# Side-chain substitutions in an antibody Fv modelled against a KTSC domain

A surface that mixes arginines, tyrosines and an aspartate poses an awkward chemical problem. Its charged groups need partners to replace the water they lose on binding, its aromatic rings need nonpolar cover, and its exposed backbone accepts hydrogen bonds only from certain directions. Such a site, formed mostly by loops, was addressed here on a bacterial KTSC domain-containing protein. All structures and binding outcomes were computed, with changes in binding inferred from how a predictive model rated each interface, and nothing was measured.

Target sequence: MDYFSGNRLDSAVGDDGMPILRSSAIHRAEYNSGSRTLSIWFVESGGPYDYYGVPDAVYHGLINARSAGTYFNDNIRDRYRSNR

Starting Fv: VH: QVQLLESGGKLVKPGGSLRLSCAASGFTFSRYDMIWIRQAPGKGLEWISYIDAPGGVTIYADSLMGRFTISRDNAKNSLYLQMNSLRTEDTAVYYCARNSKDVDDPDTDIDGYQHWGQGTLVTVSS VL: DIVMTQSPLSLPVTPGEPASISCRSSQSLQVPKGKIFLEWYLQKPGQSPQLLIYLGSKRASGVPDRFSGSGSGTDFTLKISRVEAEDAGVYYCMQDLQSPRTFGGGTKVEIK

A model of the two together, with the target as the first chain:
């Protein structure tokens, strides 16, 4: 089920409740705020690639970016340790 | 075997510019990420800049972004730090360091900065 | 930025006795699968820093087994079981979880 109630505006979400990303390079992103772990599935290489210690603001920057792929390279890549 | 040798540190007036070099030998330079770290006299260590092995990703400590530029020339086995608009608080010994991980061997469980140069002193004073 | 706090600032130790150095981080350095992104470095007088411990507890190549790292979450300890004269210097912890990487303020170990 895909909806927003009369809450604050967030990024659009897809049918699975996940944010719709503006990227041909990144298929899916999930974020666990408790562990501060950002999981990314890339179109070419799949996933998840887990990134550790990622602040909420960085996750929200990714899902709201004009290009999620560009945002990843500028703000996430090599800045946070990953499982891969 | 692995050697890192910084050079270029000298006395510079505030507002001046200076380029530091780090010459690498004894390993395949292009397979390692590189780091600049500085230490003000009598003070602790400060991580200031990073460049990945191909030179495509650069990262700076927040307070230094815009005045300093890290670069590398893999054909010359050399790492650089261009420092502009120097301030007295930039006075420090500057070290280059090598990330321990070989980028072509990602499965190793090795980490940290095993190899450091001897440092080069930058003094910013009127 | 992750703040790293070391104690004590200065640690005089009699040769042959143990030493213990504390490091605390403002955020957990331990990730869900258990890895700890914390390192310890020693800077001997007049020398460049050298890596002692990585991933919280693993000794770097050539580091004697009298050095051990432990801890979890936000609290970490470096122990020297029997201090030798060559162990004098300033010890730094560093978080290696995210950029900018940050060091603790250092602990000066003096042999008395």
């Amino acid at each position: 089920m895909d909806y927003f109630s009369g809450n604050r505006l967030d990024s659009a979400v897809g049918d699975d409740g996940m944010p719709i990303l503006r990227s041909s390079a990144i298929h899916r992103a999930e974020y666990n705020s408790g562990s501060r772990t950002l999981s990314i599935w890339f179109v070419e290489s799949g996933g998840p690639y887990d990134y550790y210690g990622v602040p909420d603001a960085v996750y929200h920057g990714l899902i709201n970016a004009r290009s999620a792929g560009t945002y990843f390279n500028d703000n996430i890549r090599d800045r946070y340790r990953s499982n891969r | 075997q692995v050697q890192l040798l910084e050079s270029g540190g000298k006395l510079v007036k505030p507002g001046g510019s200076l380029r530091l070099s780090c010459a690498a030998s004894g390993f395949t330079f292009s397979r390692y990420d590189m780091i600049w770290i500085r230490q003000a006299p009598g003070k602790g260590l400060e991580w200031i800049s990073y460049i990945d092995a191909p030179g495509g990703v650069t990262i700076y400590a927040d307070s230094l972004m815009g005045r300093f530029t890290i670069s590398r020339d893999n054909a010359k086995n050399s790492l650089y730090l261009q420092m502009n608009s120097l301030r007295t608080e930039d006075t420090a010994v500057y070290y280059c360091a090598r990330n321990s991980k070989d980028v072509d061997d990602p499965d190793t469980d090795i980490d940290g900065y095993q190899h450091w140069g001897q440092g080069t002193l930058v003094t910013v004073s009127s | 930025d992750i703040v790293m706090t070391q104690s004590p600032l200065s640690l005089p130790v009699t040769p042959g006795e143990p030493a213990s150095i504390s490091c605390r981080s403002s955020q957990s350095l331990q990730v869900p699968k258990g890895k700890i992104f914390l390192e310890w470095y020693l800077q001997k007088p007049g020398q460049s820093p050298q890596l002692l411990i990585y991933l919280g507890s693993k000794r770097a190549s050539g580091v004697p087994d009298r050095f051990s790292g432990s801890g979890s979450g936000t609290d970490f300890t470096l122990k020297i079981s029997r201090v030798e004269a060559e162990d004098a210097g300033v010890y730094y912890c560093m978080q290696d979880l995210q950029s900018p990487r940050t060091f603790g303020g250092g602990t000066k170990v003096e042999i008395k």

Residues are numbered sequentially along each chain. Antibody residues carry the label VH or VL, and unlabelled residues belong to the target.

In the starting model, CDR-H2 gathered around D78, CDR-L1 contacted Y52 and R36, and CDR-L3 ran along the segment from R79 to R81. VL D96 and VH D111 formed salt bridges with R81. Each mutant was built on, and compared with, the best design up to that point, called the working design.

## VL S99→D

The substitution VL S99→D in CDR-L3 was strongly disfavored by the calculation. The serine had packed against R79 and shared a backbone hydrogen bond with it, whereas the mutant could not be placed reliably on the target. Aspartate might seem a natural partner for arginine, but a carboxylate is costly to bury, and D78 lay nearby. Without a dependable structure, these remained only possible explanations.

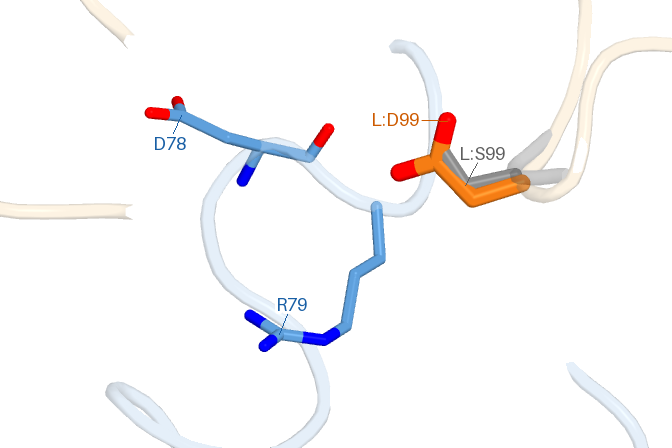
VL S99→D laid onto the earlier design's pose near D78 and R79, with the old side chain in gray, the new one in orange and target residues in blue. Dashes in these pictures mark polar contacts in a single prediction; the text follows the consensus of the predictions, so the two can differ.

## VL Q27→W

With VL Q27→W in CDR-L1, the rank was essentially unchanged. The glutamine's hydrogen bond to R36 gave way to packing of the indole against the same residue. Aromatic rings commonly associate with arginine, and the exchange appeared to be an even one, so the starting design was retained.

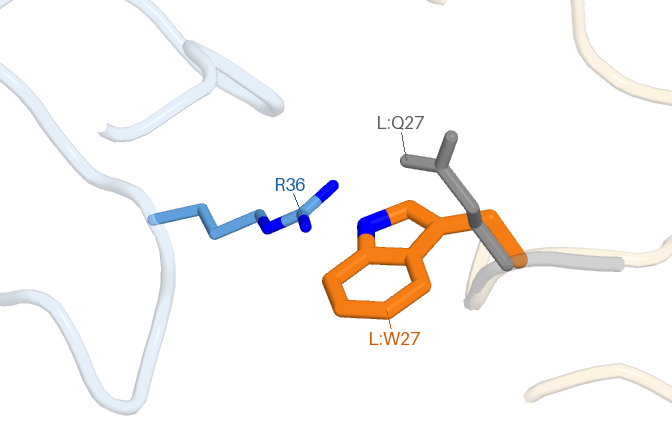
VL Q27→W beside R36 of the target.

## VL D96→K

The CDR-L3 mutant VL D96→K ranked far lower. The aspartate had engaged R81 through a salt bridge and a hydrogen bond involving the backbone. No trustworthy complex emerged with lysine, but the charge reversal offered a likely cause, since it replaced the partner of R81 with another cation where VL R101 already stood close.

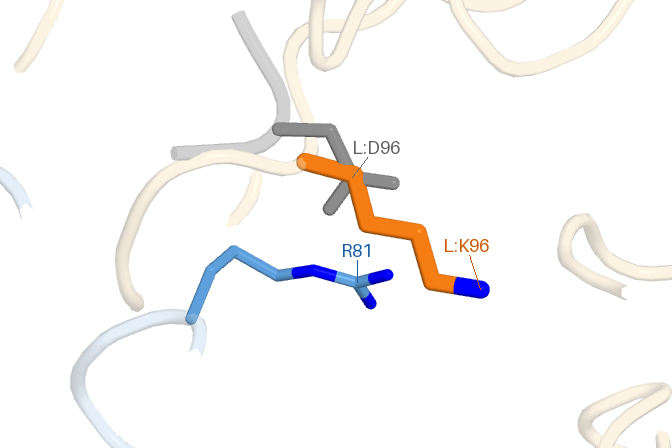
VL D96→K with R81 of the target.

## VL L97→F

The calculation was indifferent to VL L97→F, also in CDR-L3. Leucine had packed on Y52 and made a main-chain hydrogen bond with R81. Phenylalanine kept the Y52 contact and reached G53, but the hydrogen bond was absent. The gain and loss may have cancelled, and leucine stayed.

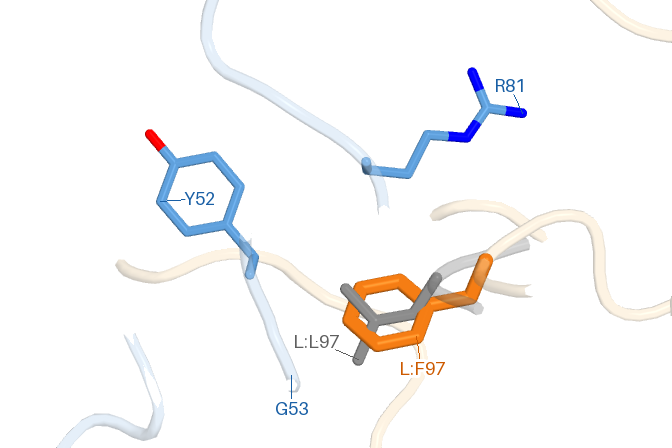
VL L97→F among Y52, G53 and R81.

## VH V57→Y

In CDR-H2, VH V57→Y left predicted binding about where it had been. Valine had rested on D78, while the longer tyrosine packed against N73 and R77 and hydrogen-bonded to both. The new bonds may have done little more than replace bonds to water, and the substitution was not kept.

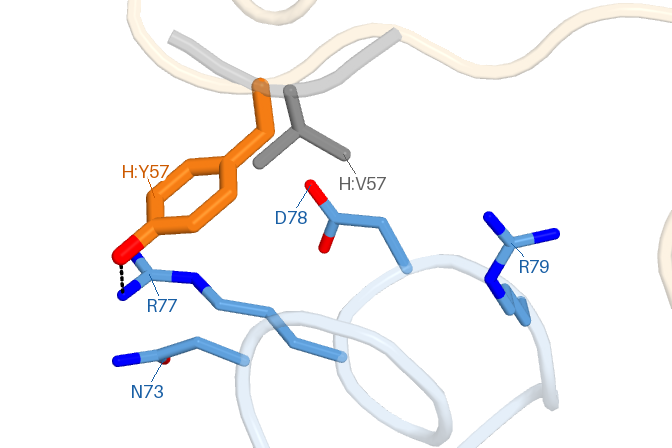
VH V57→Y with N73, R77, D78 and R79.

## VL F37→L

VL F37→L in CDR-L1 was predicted to impair binding. The phenyl ring had touched both Y52 and R81, but leucine reached only R81. A flat aromatic side chain seemed better suited than a branched aliphatic one to the space beside a tyrosine and an arginine. The starting design remained in place.

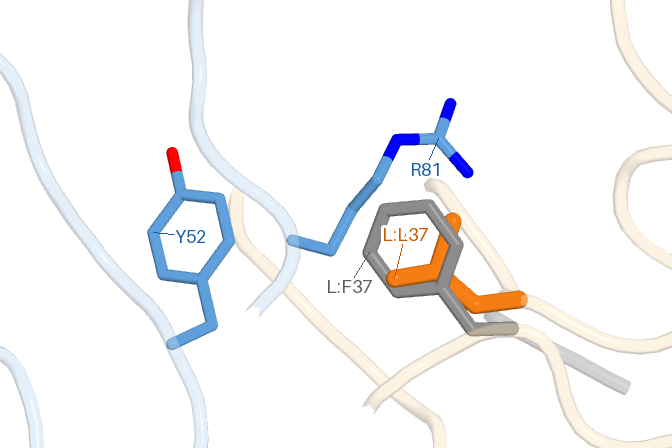
VL F37→L with Y52 and R81.

## VL Q98→R

The calculation favored VL Q98→R in CDR-L3. Arginine preserved the glutamine's packing on Y80 and added a hydrogen bond to the backbone of G53, on which VL L97 now also packed. The long side chain plausibly delivered a donor to a carbonyl that glutamine had not engaged, outweighing its proximity to the like charge of R36. This mutant became the working design.

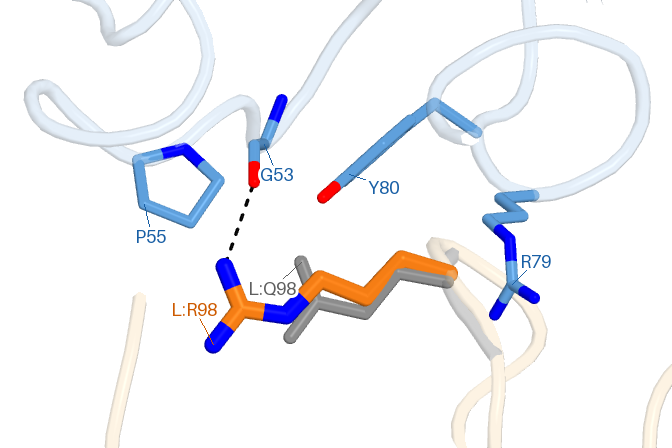
VL Q98→R with G53, P55, R79 and Y80.

## VL S99→R

Adding VL S99→R lowered the rank sharply. The arginine kept the main-chain bond with R79 and gained a hydrogen bond to the backbone of D78, but it no longer packed on R79. In CDR-H2, VH Y50 lost its packing on D78, and VH V57 lost a contact it had made with R77. The bulky side chain apparently won its new bond by disturbing the neighboring heavy-chain contacts, and it was discarded.

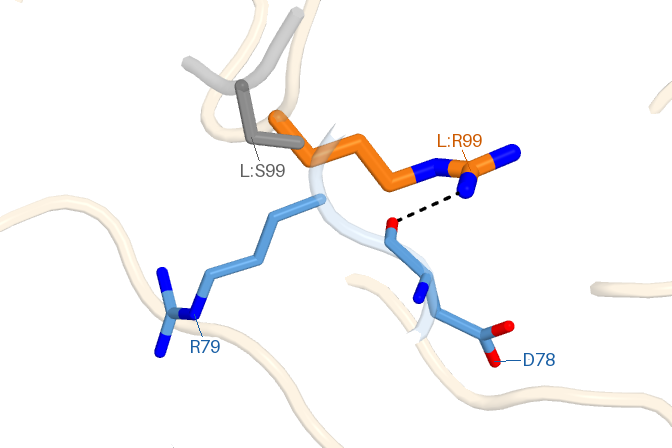
VL S99→R beside D78 and R79.

## VL S99→T

The mutant VL S99→T ranked level with the working design. Threonine reproduced the serine's backbone bond and packing with R79, and VL P32 picked up a contact with S35. Together with the aspartate and arginine mutants, this suggested that the position accommodated small, uncharged side chains. Serine was retained.

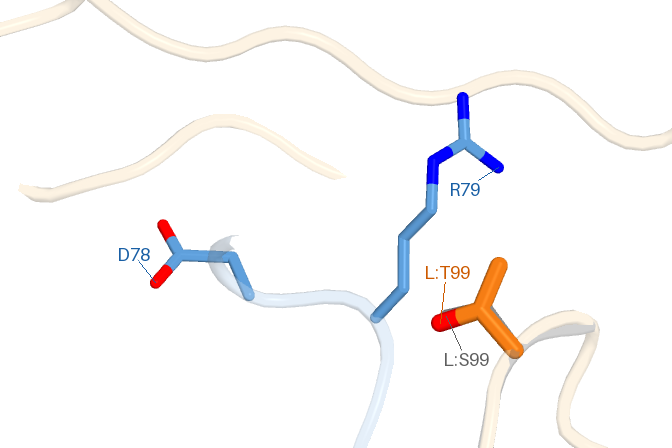
VL S99→T beside D78 and R79.

## VL R98→L

VL R98→L was predicted to impair binding severely. The arginine had bonded to the G53 backbone and packed on Y80, and without it the model found no convincing arrangement of the complex. Leucine cannot form side-chain hydrogen bonds, but the earlier glutamine had not bonded to G53 either, so that loss alone was an incomplete explanation. The position probably preferred a polar side chain with an unbranched stem, and arginine stayed.

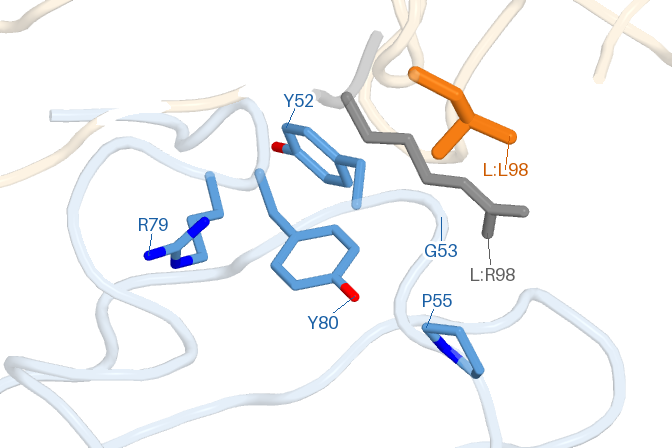
VL R98→L with Y52, G53, P55, R79 and Y80.

## VL F37→L with VL R98 present

On the current working design, VL F37→L was heavily disfavored. Here both phenylalanine and leucine packed only on R81, so the local contacts did not account for the penalty. The losses lay elsewhere: VH V57 left D78, VL Q27 lost its hydrogen bond to R36, and the backbone hydrogen bond between VL D96 and R81 disappeared. The ring may have helped to seat the Fv as a whole, and it was kept.

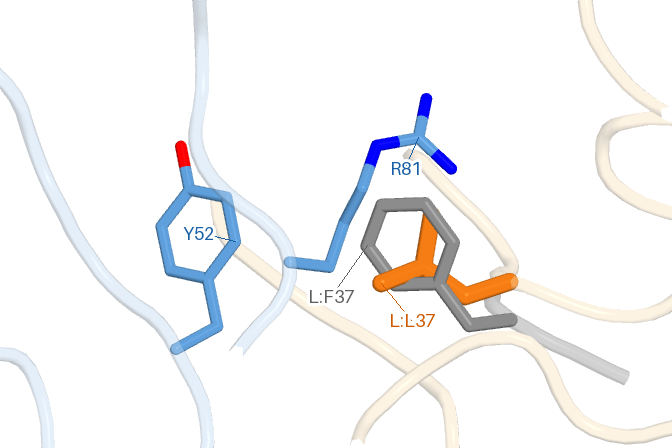
VL F37→L in the VL R98 background, with Y52 and R81.

## VH D111→G

The CDR-H3 mutant VH D111→G ranked higher. The salt bridge to R81 was given up, glycine only grazed that residue, and the backbone hydrogen bond between VL D96 and R81 was also lost. In exchange, VH I110 made a backbone hydrogen bond to R81, VH T108 packed on R84, and VL P32 touched S35. The small, flexible glycine probably let CDR-H3 settle against the target, while VL D96 still supplied a counter-charge for R81. The substitution joined VL Q98→R in the working design.

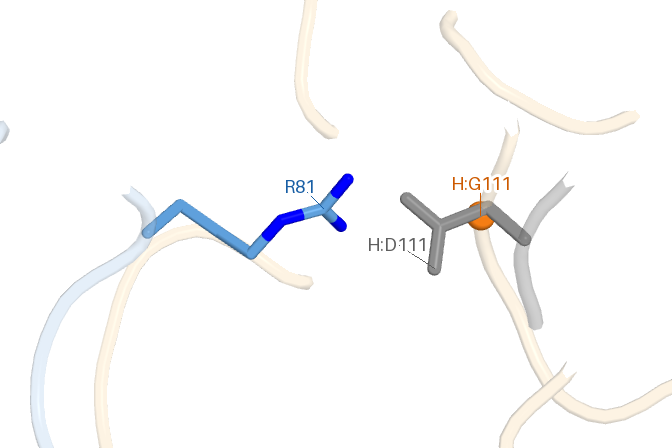
VH D111→G beside R81.

## VL S99→D with VL R98 and VH G111 present

In this background, VL S99→D ranked far below the working design. The serine had still been bonded to and packed against R79, and with aspartate the placement of the Fv was again uncertain. The accumulated substitutions had not made a carboxylate tolerable here, and serine remained.

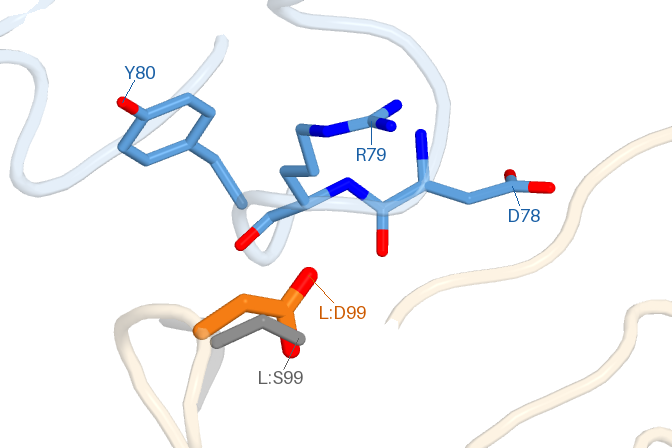
VL S99→D laid onto the working design's pose, with D78, R79 and Y80.

## VH G111→K

A large predicted loss of binding followed VH G111→K. Glycine had lightly touched R81, but lysine found no stable partner on the target. VH I110 traded its backbone bond to R81 for packing, VH T108 left R84, and VL F37 lost a contact with Y52 that it had recovered. The return of the VL D96 backbone bond to R81 and a new bond from VL R101 to the R79 backbone did not compensate. Restoring a side chain seemed to undo the fit of the loop, with positive charge near R81 a likely further cost. Glycine was retained.

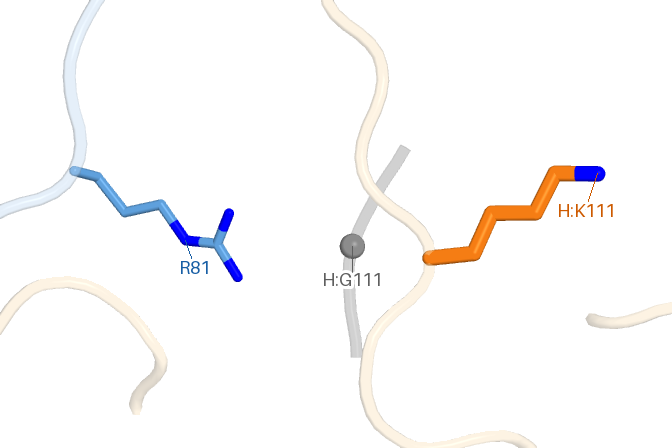
VH G111→K beside R81.

## VL Q27→W with VL R98 and VH G111 present

On this working design, VL Q27→W was predicted to improve binding. Tryptophan again replaced the hydrogen bond to R36 with packing, but now it also lay against P55, and VL R98 was no longer close to the like charge of R36. Broader packing and reduced repulsion could explain why a previously neutral substitution helped, although which of the earlier substitutions enabled this was not isolated. It was carried forward.

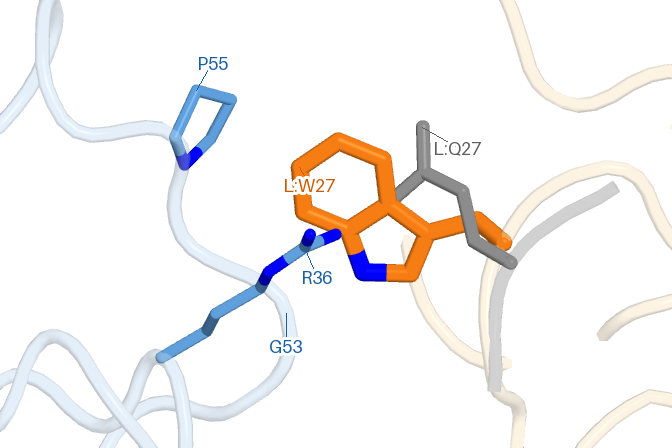
VL Q27→W with R36, G53 and P55.

## The resulting design

The best design combined VH D111→G with VL Q27→W/Q98→R. It ranked far above the starting Fv, and its interface was modelled with confidence.

Final Fv: VH: QVQLLESGGKLVKPGGSLRLSCAASGFTFSRYDMIWIRQAPGKGLEWISYIDAPGGVTIYADSLMGRFTISRDNAKNSLYLQMNSLRTEDTAVYYCARNSKDVDDPDTDIGGYQHWGQGTLVTVSS VL: DIVMTQSPLSLPVTPGEPASISCRSSWSLQVPKGKIFLEWYLQKPGQSPQLLIYLGSKRASGVPDRFSGSGSGTDFTLKISRVEAEDAGVYYCMQDLRSPRTFGGGTKVEIK

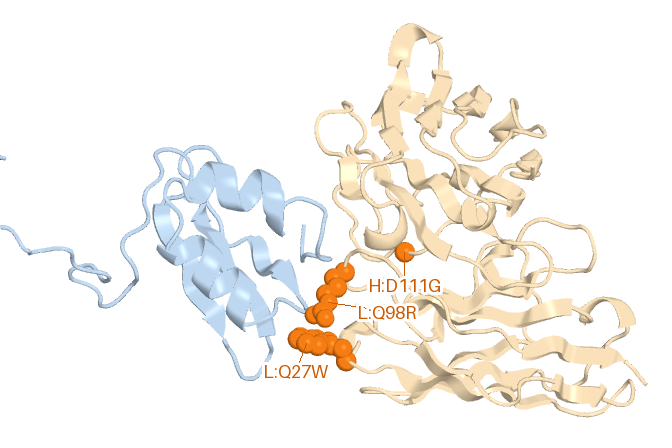
The whole final complex, with the target in pale blue, the Fv in pale orange and the side chains that differ from the start as orange spheres.

## What the predictions favor at this site

The modelled interface centered on the target segment from D78 to R81. The predictions favored a small, uncharged serine or threonine at VL 99 against R79, an aspartate at VL 96 paired with R81, and an aromatic ring at VL 37 beside Y52 and R81. At VL 98 they preferred arginine, which packed on Y80 and reached the G53 backbone. Glycine at VH 111 appeared to let CDR-H3 engage R81 and R84, and with those two substitutions present, tryptophan at VL 27 was favored over glutamine against R36 and P55.

VH Y50, VH V57 and VH I59 covered D78, while VL V31, VL P32 and VL L97 covered Y52. Larger aromatics at VH 57 and VL 97 brought no predicted gain. The calculation argued against lysine near R81 at VL 96 or VH 111, aspartate or arginine at VL 99, and leucine at VL 37 or VL 98. Despite the many arginines at this site, it favored a close fit to the target's backbone over simply supplying more negative charge.